# Reading a minibinder's interface with a lipocalin-like protein

The target is a lipocalin-like domain-containing protein from Phocaeicola, and the sequence used here may be just one domain of it.

Target sequence: MKKIFVVVSAMMGLMTSCNQTVEKSVTGIVCDATMNGVTVVTVDNDTVFVSTLDAKDAGYTGNSFALNDTLTVDYKVMDGINVAESWQVKPVVAELIIGAWTKPISGMDGEDGFLLAADGKAASINSATLVYKTWKREGDKLIMDIESIGNGQTIASTDTMNVLKLDKDSLILDNGGMIMRYHRVRE

The binding site spans several strands and their neighboring loops. A 63-residue minibinder meets it mainly through its first helix and first two strands.

Starting binder: SNDDPDYAEFVEEYKRRARKFYDAGLAQLGDDVIFIEIIDGRIIIITVHIELDGTFRVDIEIL

Here is the predicted structure of the unmutated complex.
């Protein structure tokens, strides 16, 4: 079933006169993609259609996108139609957070961190007193069950961290205001 | 170096870990929480002093 969602244009564009140029941006997961347009579903579960025809005719060479990619589209509203100017694609690839992540230890040659396995298990790297057990993602959060060892005693706890940056090389976490900057360990 | 931003992060991390012990009632004001790490073949002793005024102070000894 082909669905053309111009409803978002009606919601935003009906408040404006003809030929208005309103600069807007939307981020969502691609749920429909054609040669001339894209529809995304936002975190609020809204669907937004944006025409890509004019940008492509003008020679815009933005990255290709596909179903289930995360897309941020900068657009203007022209005559009730969302018209893309540019976009940024985050491809739906294997979960990027899986792997080994470490950061330098101040004053030492080594690094410490963790391994995040595909099955939801975790392991510590170069740490005797913070033992990562499991991990999961919920939205922009990384949730890890850990055991902390101090004075010969063990405390089990859960850290809920915000993922501030995640790409193929970098993982930046906010743990209760403490910013931790990891790089991916390559084989 | 004590002026290294990574050192400040290291110190704050162990204060955070020690606070978990304090919040769980496993350490009281005036107690220390001691973490023993083995990093790159060296023994690192991190002592978090929980001062009577409630502040946390970190001492690091590399063996």
């Amino acid at each position: 079933m082909k669905k053309i969602f111009v409803v978002v244009s009606a919601m935003m564009g009906l408040m404006t006169s003809c030929n208005q140029t309103v600069e807007k941006s939307v981020t969502g997961i691609v749920c429909d993609a054609t040669m001339n347009g894209v529809t995304v579903v936002t975190v609020d579960n809204d669907t937004v259609f944006v025409s890509t025809l004019d940008a492509k005719d003008a020679g815009y060479t933005g990255n290709s996108f596909a179903l289930n990619d995360t897309l941020t589209v900068d657009y203007k509203v022209m005559d009730g139609i969302n018209v893309a100017e540019s976009w940024q694609v985050k491809p739906v690839v294997a979960e990027l957070i899986i792997g080994a992540w470490t950061k330098p230890i101040s004053g030492m040659d080594g690094e410490d961190g963790f391994l995040l396995a595909a099955d939801g298990k975790a392991a510590s790297i170069n740490s005797a007193t913070l033992v990562y057990k499991t991990w999961k993602r919920e939205g922009d959060k990384l949730i890890m069950d850990i055991e902390s060892i101090g004075n010969g005693q063990t405390i089990a706890s859960t850290d809920t961290m915000n993922v501030l940056k995640l790409d193929k090389d970098s993982l930046i976490l906010d743990n209760g205001g403490m910013i931790m900057r990891y790089h991916r360990v390559r084989e | 170096s004590n002026d290294d931003p990574d050192y400040a992060e290291f110190v704050e991390e162990y204060k955070r870990r020690a606070r978990k012990f304090y919040d769980a009632g496993l350490a009281q004001l005036g107690d220390d929480v001691i973490f023993i790490e083995i990093i790159d073949g060296r023994i690192i002793i991190i002592t978090v002093h929980i001062e009577l005024d409630g502040t946390f102070r970190v001492d690091i000894e590399i063996l």

On the target, one loop presents Ile105, Ser106, Gly107 and Met108, another runs from Asn126 to Thr129, and the stretch from Ile146 to Asp159 forms strands that turn at Asn151.

All structures and outcomes here are computed, and none has been checked by experiment. Mutations are always in the binder, and each trial is compared with the running best, initially the starting design.

## Trial 1: p.Phe21Tyr

With p.Phe21Tyr, the modelled interaction is about as strong as before. In the binder's first helix, Phe21 lies against target residues 148 to 150, Gln153 and Ile155. Tyrosine keeps part of that packing and hydrogen-bonds to the backbone of Ser148, Gly150 and Gln153. Those bonds may only repay the cost of taking a hydroxyl out of water. Phe21 stays.

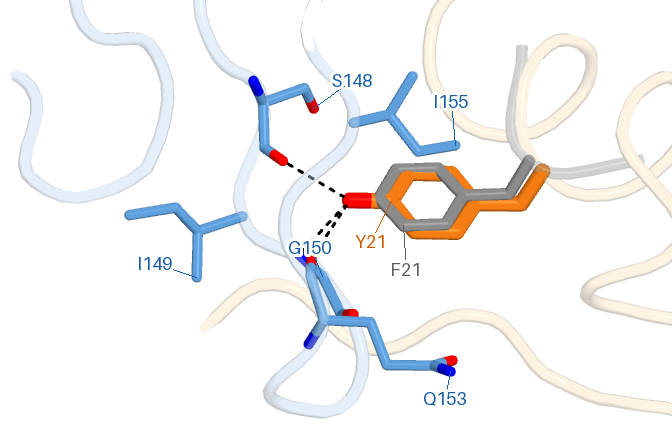
The p.Phe21Tyr site, with the old side chain in gray, the new one in orange, and target Ser148, Ile149, Gly150, Gln153 and Ile155 in blue. These views use one predicted model apiece and draw its polar contacts as dashes; the text counts only contacts that most of the models share.

## Trial 2: p.Tyr7His

The p.Tyr7His variant scores about level with the running best. Early in the helix, Tyr7 uses its backbone to hydrogen-bond to target Ser106, whereas histidine rests against target Gly107. One modest contact seems to replace another, and the mutation is not kept.

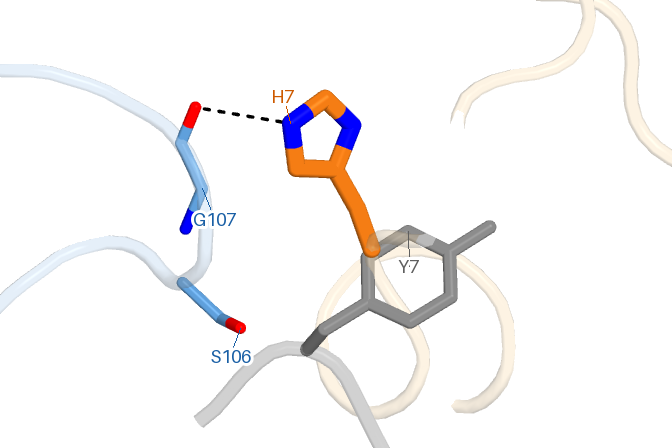
A view of p.Tyr7His beside target Ser106 and Gly107.

## Trial 3: p.Arg42Asn

The mutation p.Arg42Asn makes little difference to the score. Arg42, on the binder's second strand, leans on target Met108, while the shorter asparagine finds no lasting contact. That packing appears dispensable, though Arg42 remains.

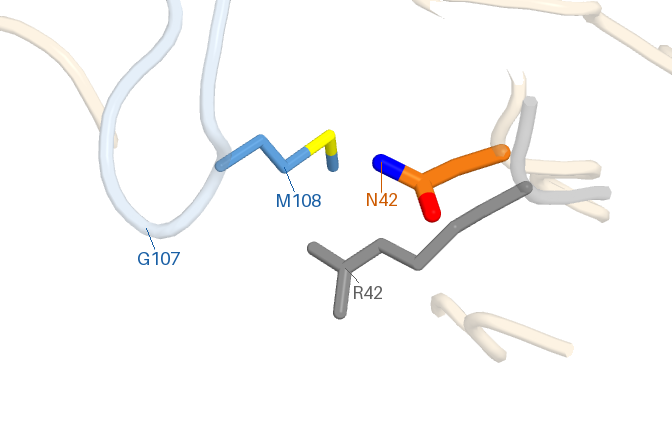
The p.Arg42Asn mutation with target Gly107 and Met108.

## Trial 4: p.Val33Leu

Predicted strength holds steady with p.Val33Leu. On the binder's first strand, Val33 only grazes target Asn151, and the longer leucine settles against it. Elsewhere, hydrogen bonds form to target Ser106 and Gly107, while some packing on Ser106, Met108 and Met178 disappears. These shifts may cancel, and Val33 stays.

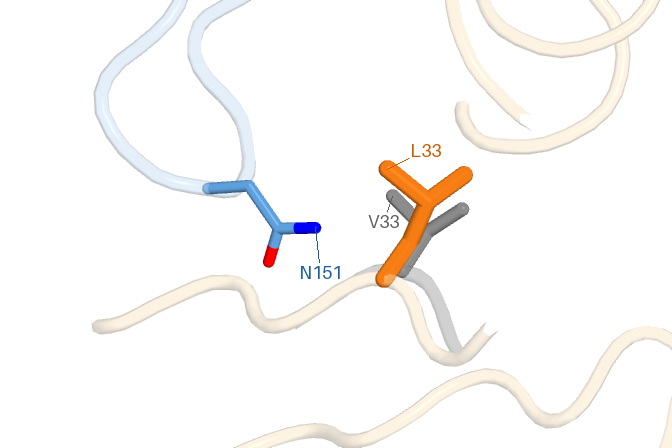
A close-up of p.Val33Leu and target Asn151.

## Trial 5: p.Arg16Leu, p.Phe21Leu and p.Glu37Asn

Together, p.Arg16Leu, p.Phe21Leu and p.Glu37Asn make the modelled interaction far weaker. In the running best, Arg16 forms a salt bridge with target Asp159, Phe21 covers the target strands around Gly150, and Glu37, on the first strand, hydrogen-bonds to target Ala128 and Thr129.

The variant cannot be placed reliably on the target, so its contacts are unknown. Losing both charges and an aromatic ring plausibly disturbs several patches at once, but no single mutation can be blamed. All are discarded.

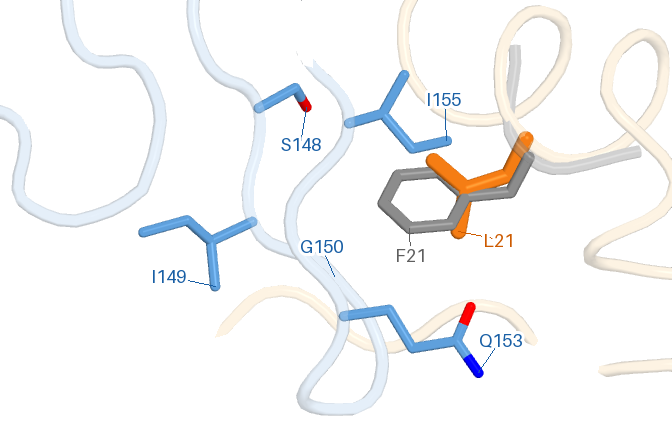
The p.Phe21Leu mutation with target Ser148, Ile149, Gly150, Gln153 and Ile155.

## Trial 6: p.Val33Leu, p.Ile34Val and p.Arg42Ala

The combination of p.Val33Leu, p.Ile34Val and p.Arg42Ala is inferior by the score and is dropped. Originally, the backbone of binder Ile34 pairs with target Asn151, Val33 sits alongside, and Arg42 touches target Met108. The variant yields no trustworthy bound arrangement.

Since p.Val33Leu alone and asparagine at 42 are tolerated, suspicion falls on Val34. Alanine at 42, or the combination itself, could also be responsible.

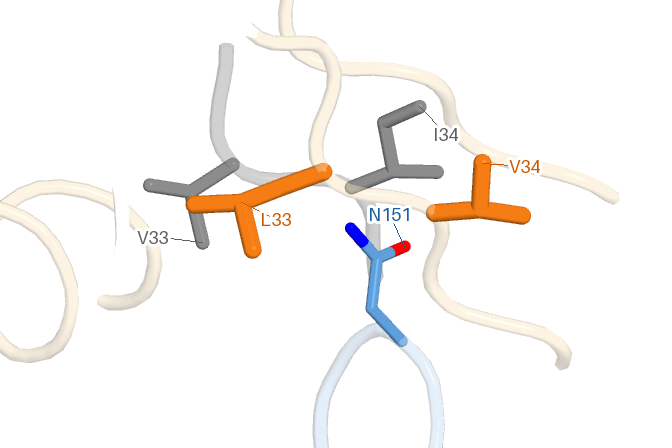
The p.Ile34Val and p.Val33Leu mutations near target Asn151.

## Trial 7: p.Tyr7Asn

After p.Tyr7Asn, the score is essentially unchanged. Asparagine preserves the bond from the binder's backbone to target Ser106, a contact that needs no aromatic ring. The running best keeps Tyr7.

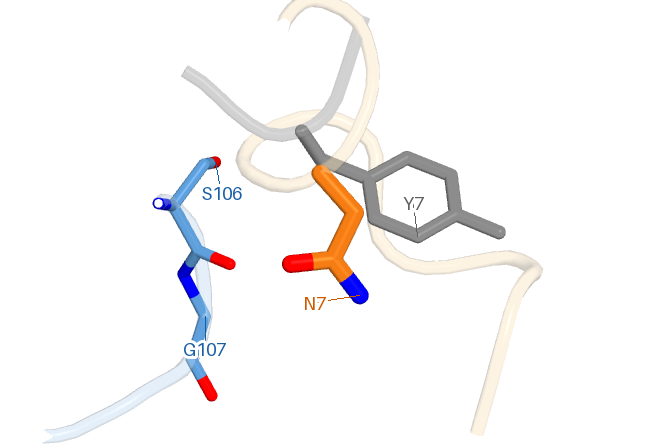
The p.Tyr7Asn site with target Ser106 and Gly107.

## Trial 8: p.Ile44Val

The modelled interaction is neither stronger nor weaker with p.Ile44Val. Both side chains reach target Met108 from the second strand, so isoleucine's extra carbon seems unnecessary. The running best is unchanged.

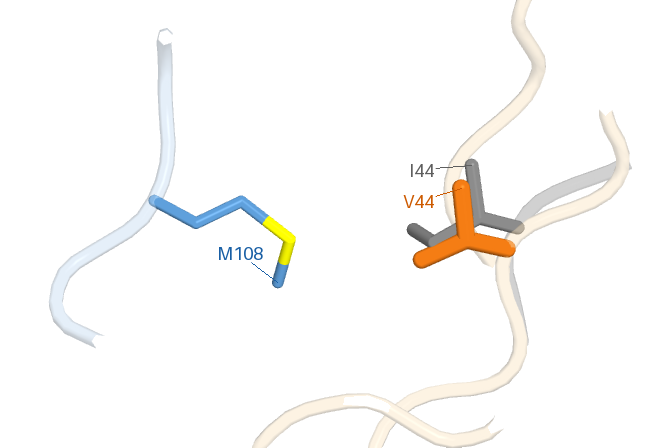
A view of p.Ile44Val with target Met108.

## Trial 9: p.Asp6Lys

With p.Asp6Lys, the modelled interaction gets stronger, and this variant becomes the running best. Near the start of the helix, Asp6 simply rests on target Ser106. Lys6 hydrogen-bonds through its backbone to Ser106 and Gly107, and also sits against Gly107. Binder Tyr7 and Phe10 gain packing on target Met108, although Glu13 leaves target Met178.

The new bonds involve lysine's backbone, and it forms no salt bridge. The benefit may therefore come from the helix seating more closely against the target loop.

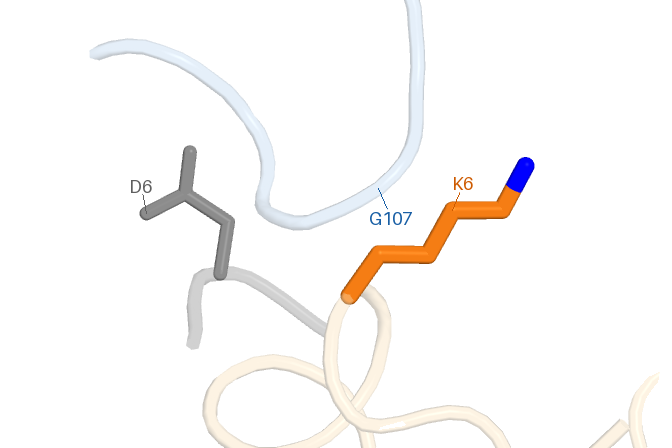
The p.Asp6Lys mutation near target Gly107, with the old binder laid onto the new pose.

## Trial 10: p.Arg17Gln

Adding p.Arg17Gln gives a design that is superior by the score, and it is carried forward. From the middle of the helix, Arg17 hydrogen-bonds to target Thr129 and touches Leu130. Glutamine keeps the Leu130 contact and bonds to target Ser148. Nearby, binder Glu9 gains a salt bridge with target Lys103, and binder Glu13 meets Leu130. A shorter, neutral side chain may fit more easily beside that leucine while still satisfying a hydroxyl.

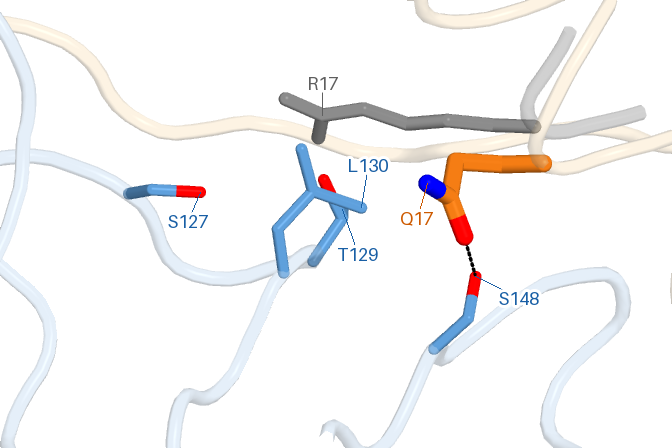
The p.Arg17Gln site among target Ser127, Thr129, Leu130 and Ser148.

## Trial 11: p.Glu37Met

The modelled interaction gets much weaker with p.Glu37Met. Binder Glu37 nestles into a target loop, hydrogen-bonding to Ser127 and Thr129 and to the backbone of Ala128 and Thr129. Methionine instead lies against target Ile105, Asp112 and Asn126, and binder Tyr14 loses its bond to Thr129.

A carboxylate can accept hydrogen bonds from hydroxyls and backbone amides together, and nonpolar packing apparently cannot replace that network. Glu37 stays.

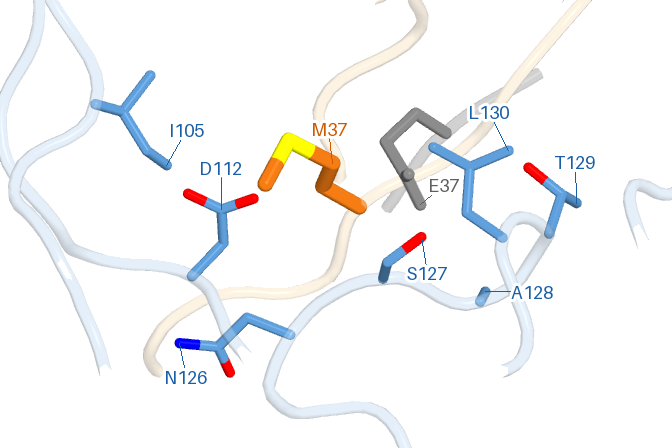
The p.Glu37Met mutation with target Ile105, Asp112 and Asn126 through Leu130.

## Trial 12: p.Lys6Gln, p.Tyr7Ser and p.Glu9Met

Combining p.Lys6Gln, p.Tyr7Ser and p.Glu9Met weakens the modelled interaction, so none is retained. Gln6 loses lysine's backbone pairing with target Gly107. Ser7 bonds to target Ser106 but gives up tyrosine's packing on Gly107 and Met108. Met9 still touches target Met178 but cannot form the salt bridge to Lys103. Binder Phe10 also leaves Met108. The helix seems to sit less snugly on the loop, though the individual effects cannot be separated.

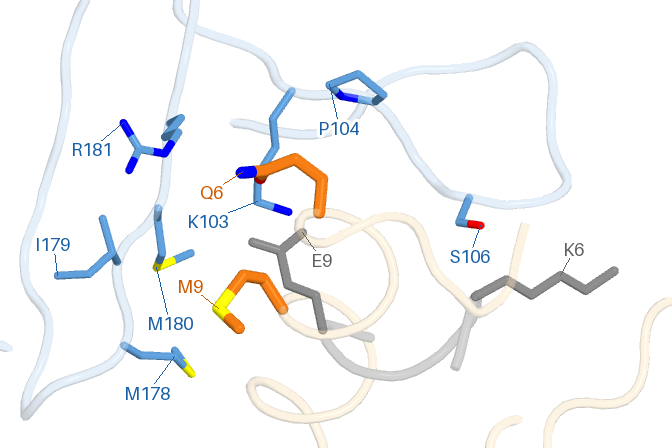
The p.Glu9Met and p.Lys6Gln mutations with target residues including Lys103, Pro104, Ser106, Met178 and Arg181.

## Trial 13: p.Tyr14Phe, p.Arg16Ala and p.Ile44Val

The variant carrying p.Tyr14Phe, p.Arg16Ala and p.Ile44Val is superior by the score and becomes the running best. In the helix, Phe14 gives up a hydrogen bond to target Thr129, and Ala16 gives up the salt bridge to target Asp159. Val44 maintains contact with target Met108.

Those losses do not explain an improvement. Indirect changes may help: binder Lys6 regains its backbone bond to target Ser106, and binder Glu13 pairs with target Lys103, although it also nears the like-charged Asp112. The valine was neutral on its own in an earlier background, and no single mutation can take the credit.

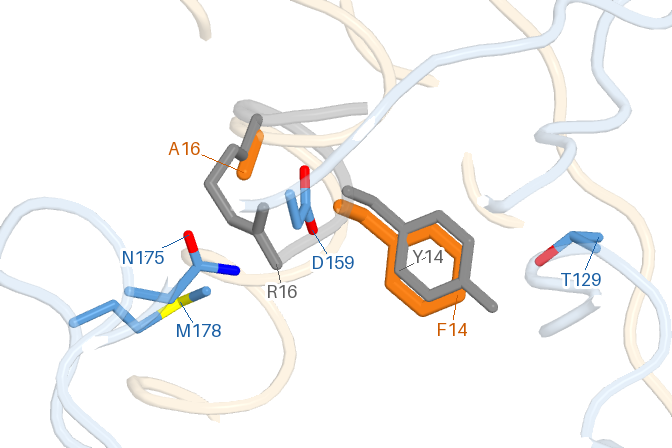
The p.Arg16Ala and p.Tyr14Phe mutations with target Thr129, Asp159, Asn175 and Met178.

## Trial 14: p.Ile36Met

The score hardly moves with p.Ile36Met. Either residue at this first-strand position only brushes target Ala128 and Thr129, which probably leaves little to gain or lose. Ile36 is retained.

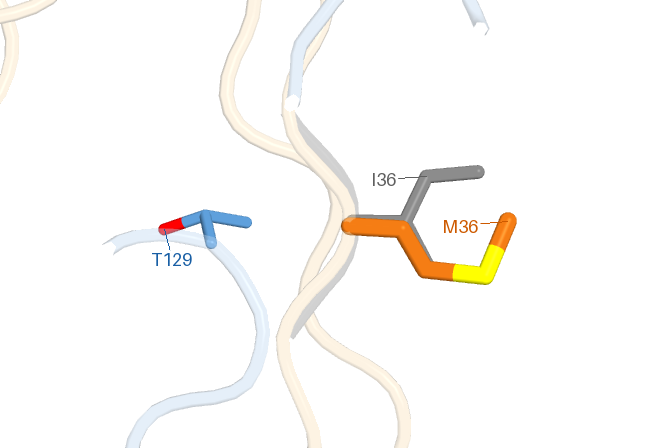
A close-up of p.Ile36Met and target Thr129.

## Trial 15: p.Leu26Met, p.Asp32Tyr and p.Ile34Thr

Introducing p.Leu26Met, p.Asp32Tyr and p.Ile34Thr leaves the modelled interaction much the same. In a binder loop, residue 26 shifts from target Ile155 to Gln153. On the first strand, Tyr32 and Thr34 preserve the backbone hydrogen bonds to target Asn151, which may be why such different side chains are tolerated. The set is not adopted.

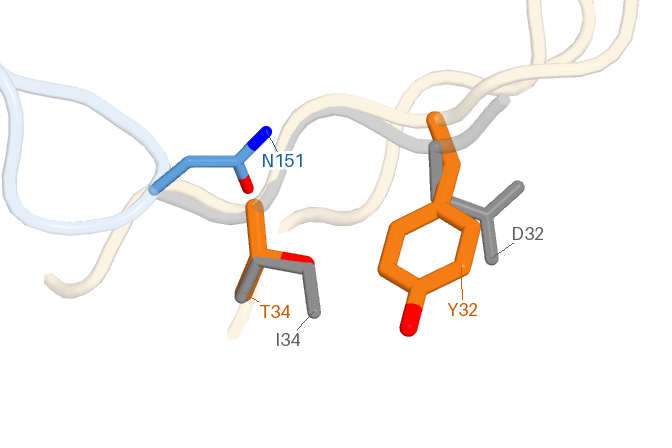
The p.Ile34Thr and p.Asp32Tyr mutations beside target Asn151.

## Trial 16: p.Phe10Tyr

By the score, p.Phe10Tyr roughly ties with the running best. Both rings extend from the helix onto target Ile105 and Met108, and the added hydroxyl gains no hydrogen bond to the target. Phe10 stays.

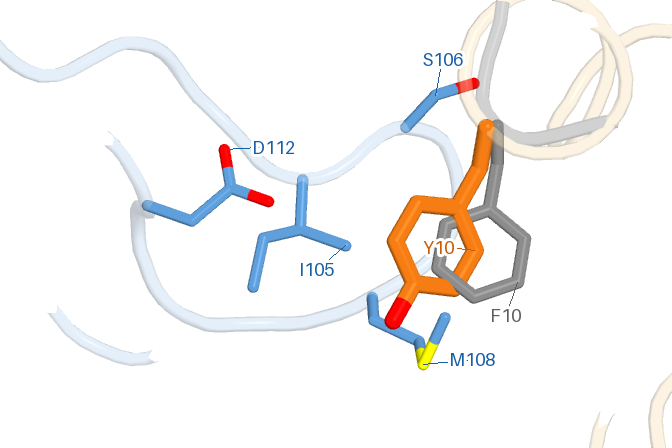
The p.Phe10Tyr site with target Ile105, Ser106, Met108 and Asp112.

## Trial 17: p.Asp40Asn

No clear change in predicted strength follows p.Asp40Asn. Asp40, in a binder loop, sits against the like-charged target Asp109. Asparagine removes that charge and bonds to the backbone of Asp109. This looks favorable, so the contacts do not explain the flat result. Asp40 remains.

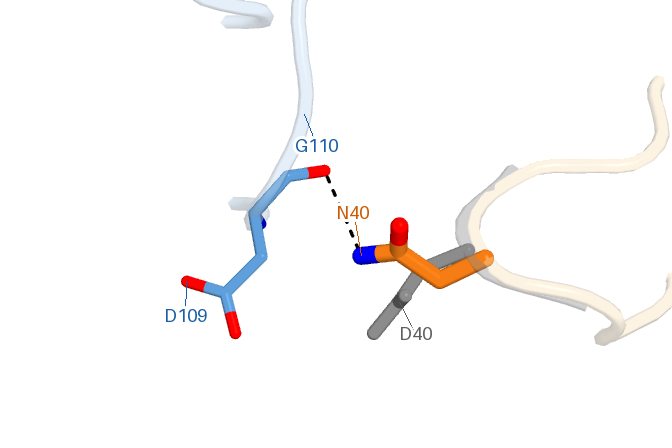
A view of p.Asp40Asn with target Asp109 and Gly110.

## The overall best design

The best design comes from trial 13 and carries p.Asp6Lys, p.Tyr14Phe, p.Arg16Ala, p.Arg17Gln and p.Ile44Val. Its modelled interaction is far stronger than the starting design's, and its interface is predicted with confidence.

Final binder: SNDDPKYAEFVEEFKAQARKFYDAGLAQLGDDVIFIEIIDGRIVIITVHIELDGTFRVDIEIL

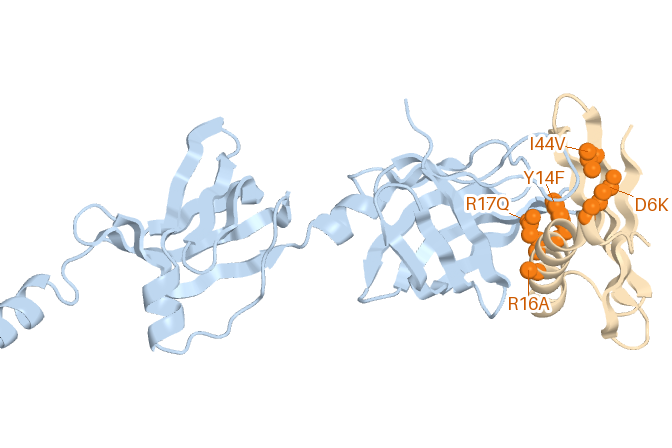
The whole final complex, with the target in pale blue, the binder in pale orange, and side chains that differ from the start as orange spheres.

## What this target wants from a binder

The predictions most clearly favor glutamate at binder position 37, accepting hydrogen bonds from the target's Ser127 to Thr129 loop. Nearby, they prefer glutamine to arginine at binder position 17, where it reaches target Thr129, Leu130 and Ser148.

Along the target's Ile105 to Met108 loop, the favored binder has Lys6 making backbone bonds, aromatic rings at 7 and 10, and aliphatic side chains at 39 and 44. A helix glutamate pairs with target Lys103. Across the target strands, either phenylalanine or tyrosine serves at binder position 21, while binder Lys20 pairs with target Asp159, although Lys20 and Ile39 are never varied. Binder positions 32 and 34 hold target Asn151 through their backbones and accept some side-chain changes.

Above all, the predictions argue against trading the Glu37 network for methionine's nonpolar packing. They also disfavor the combined changes at 16, 21 and 37, at 33, 34 and 42, and at 6, 7 and 9. An extra hydrogen bond, as at 21 or 40, is not enough on its own to strengthen the modelled interaction.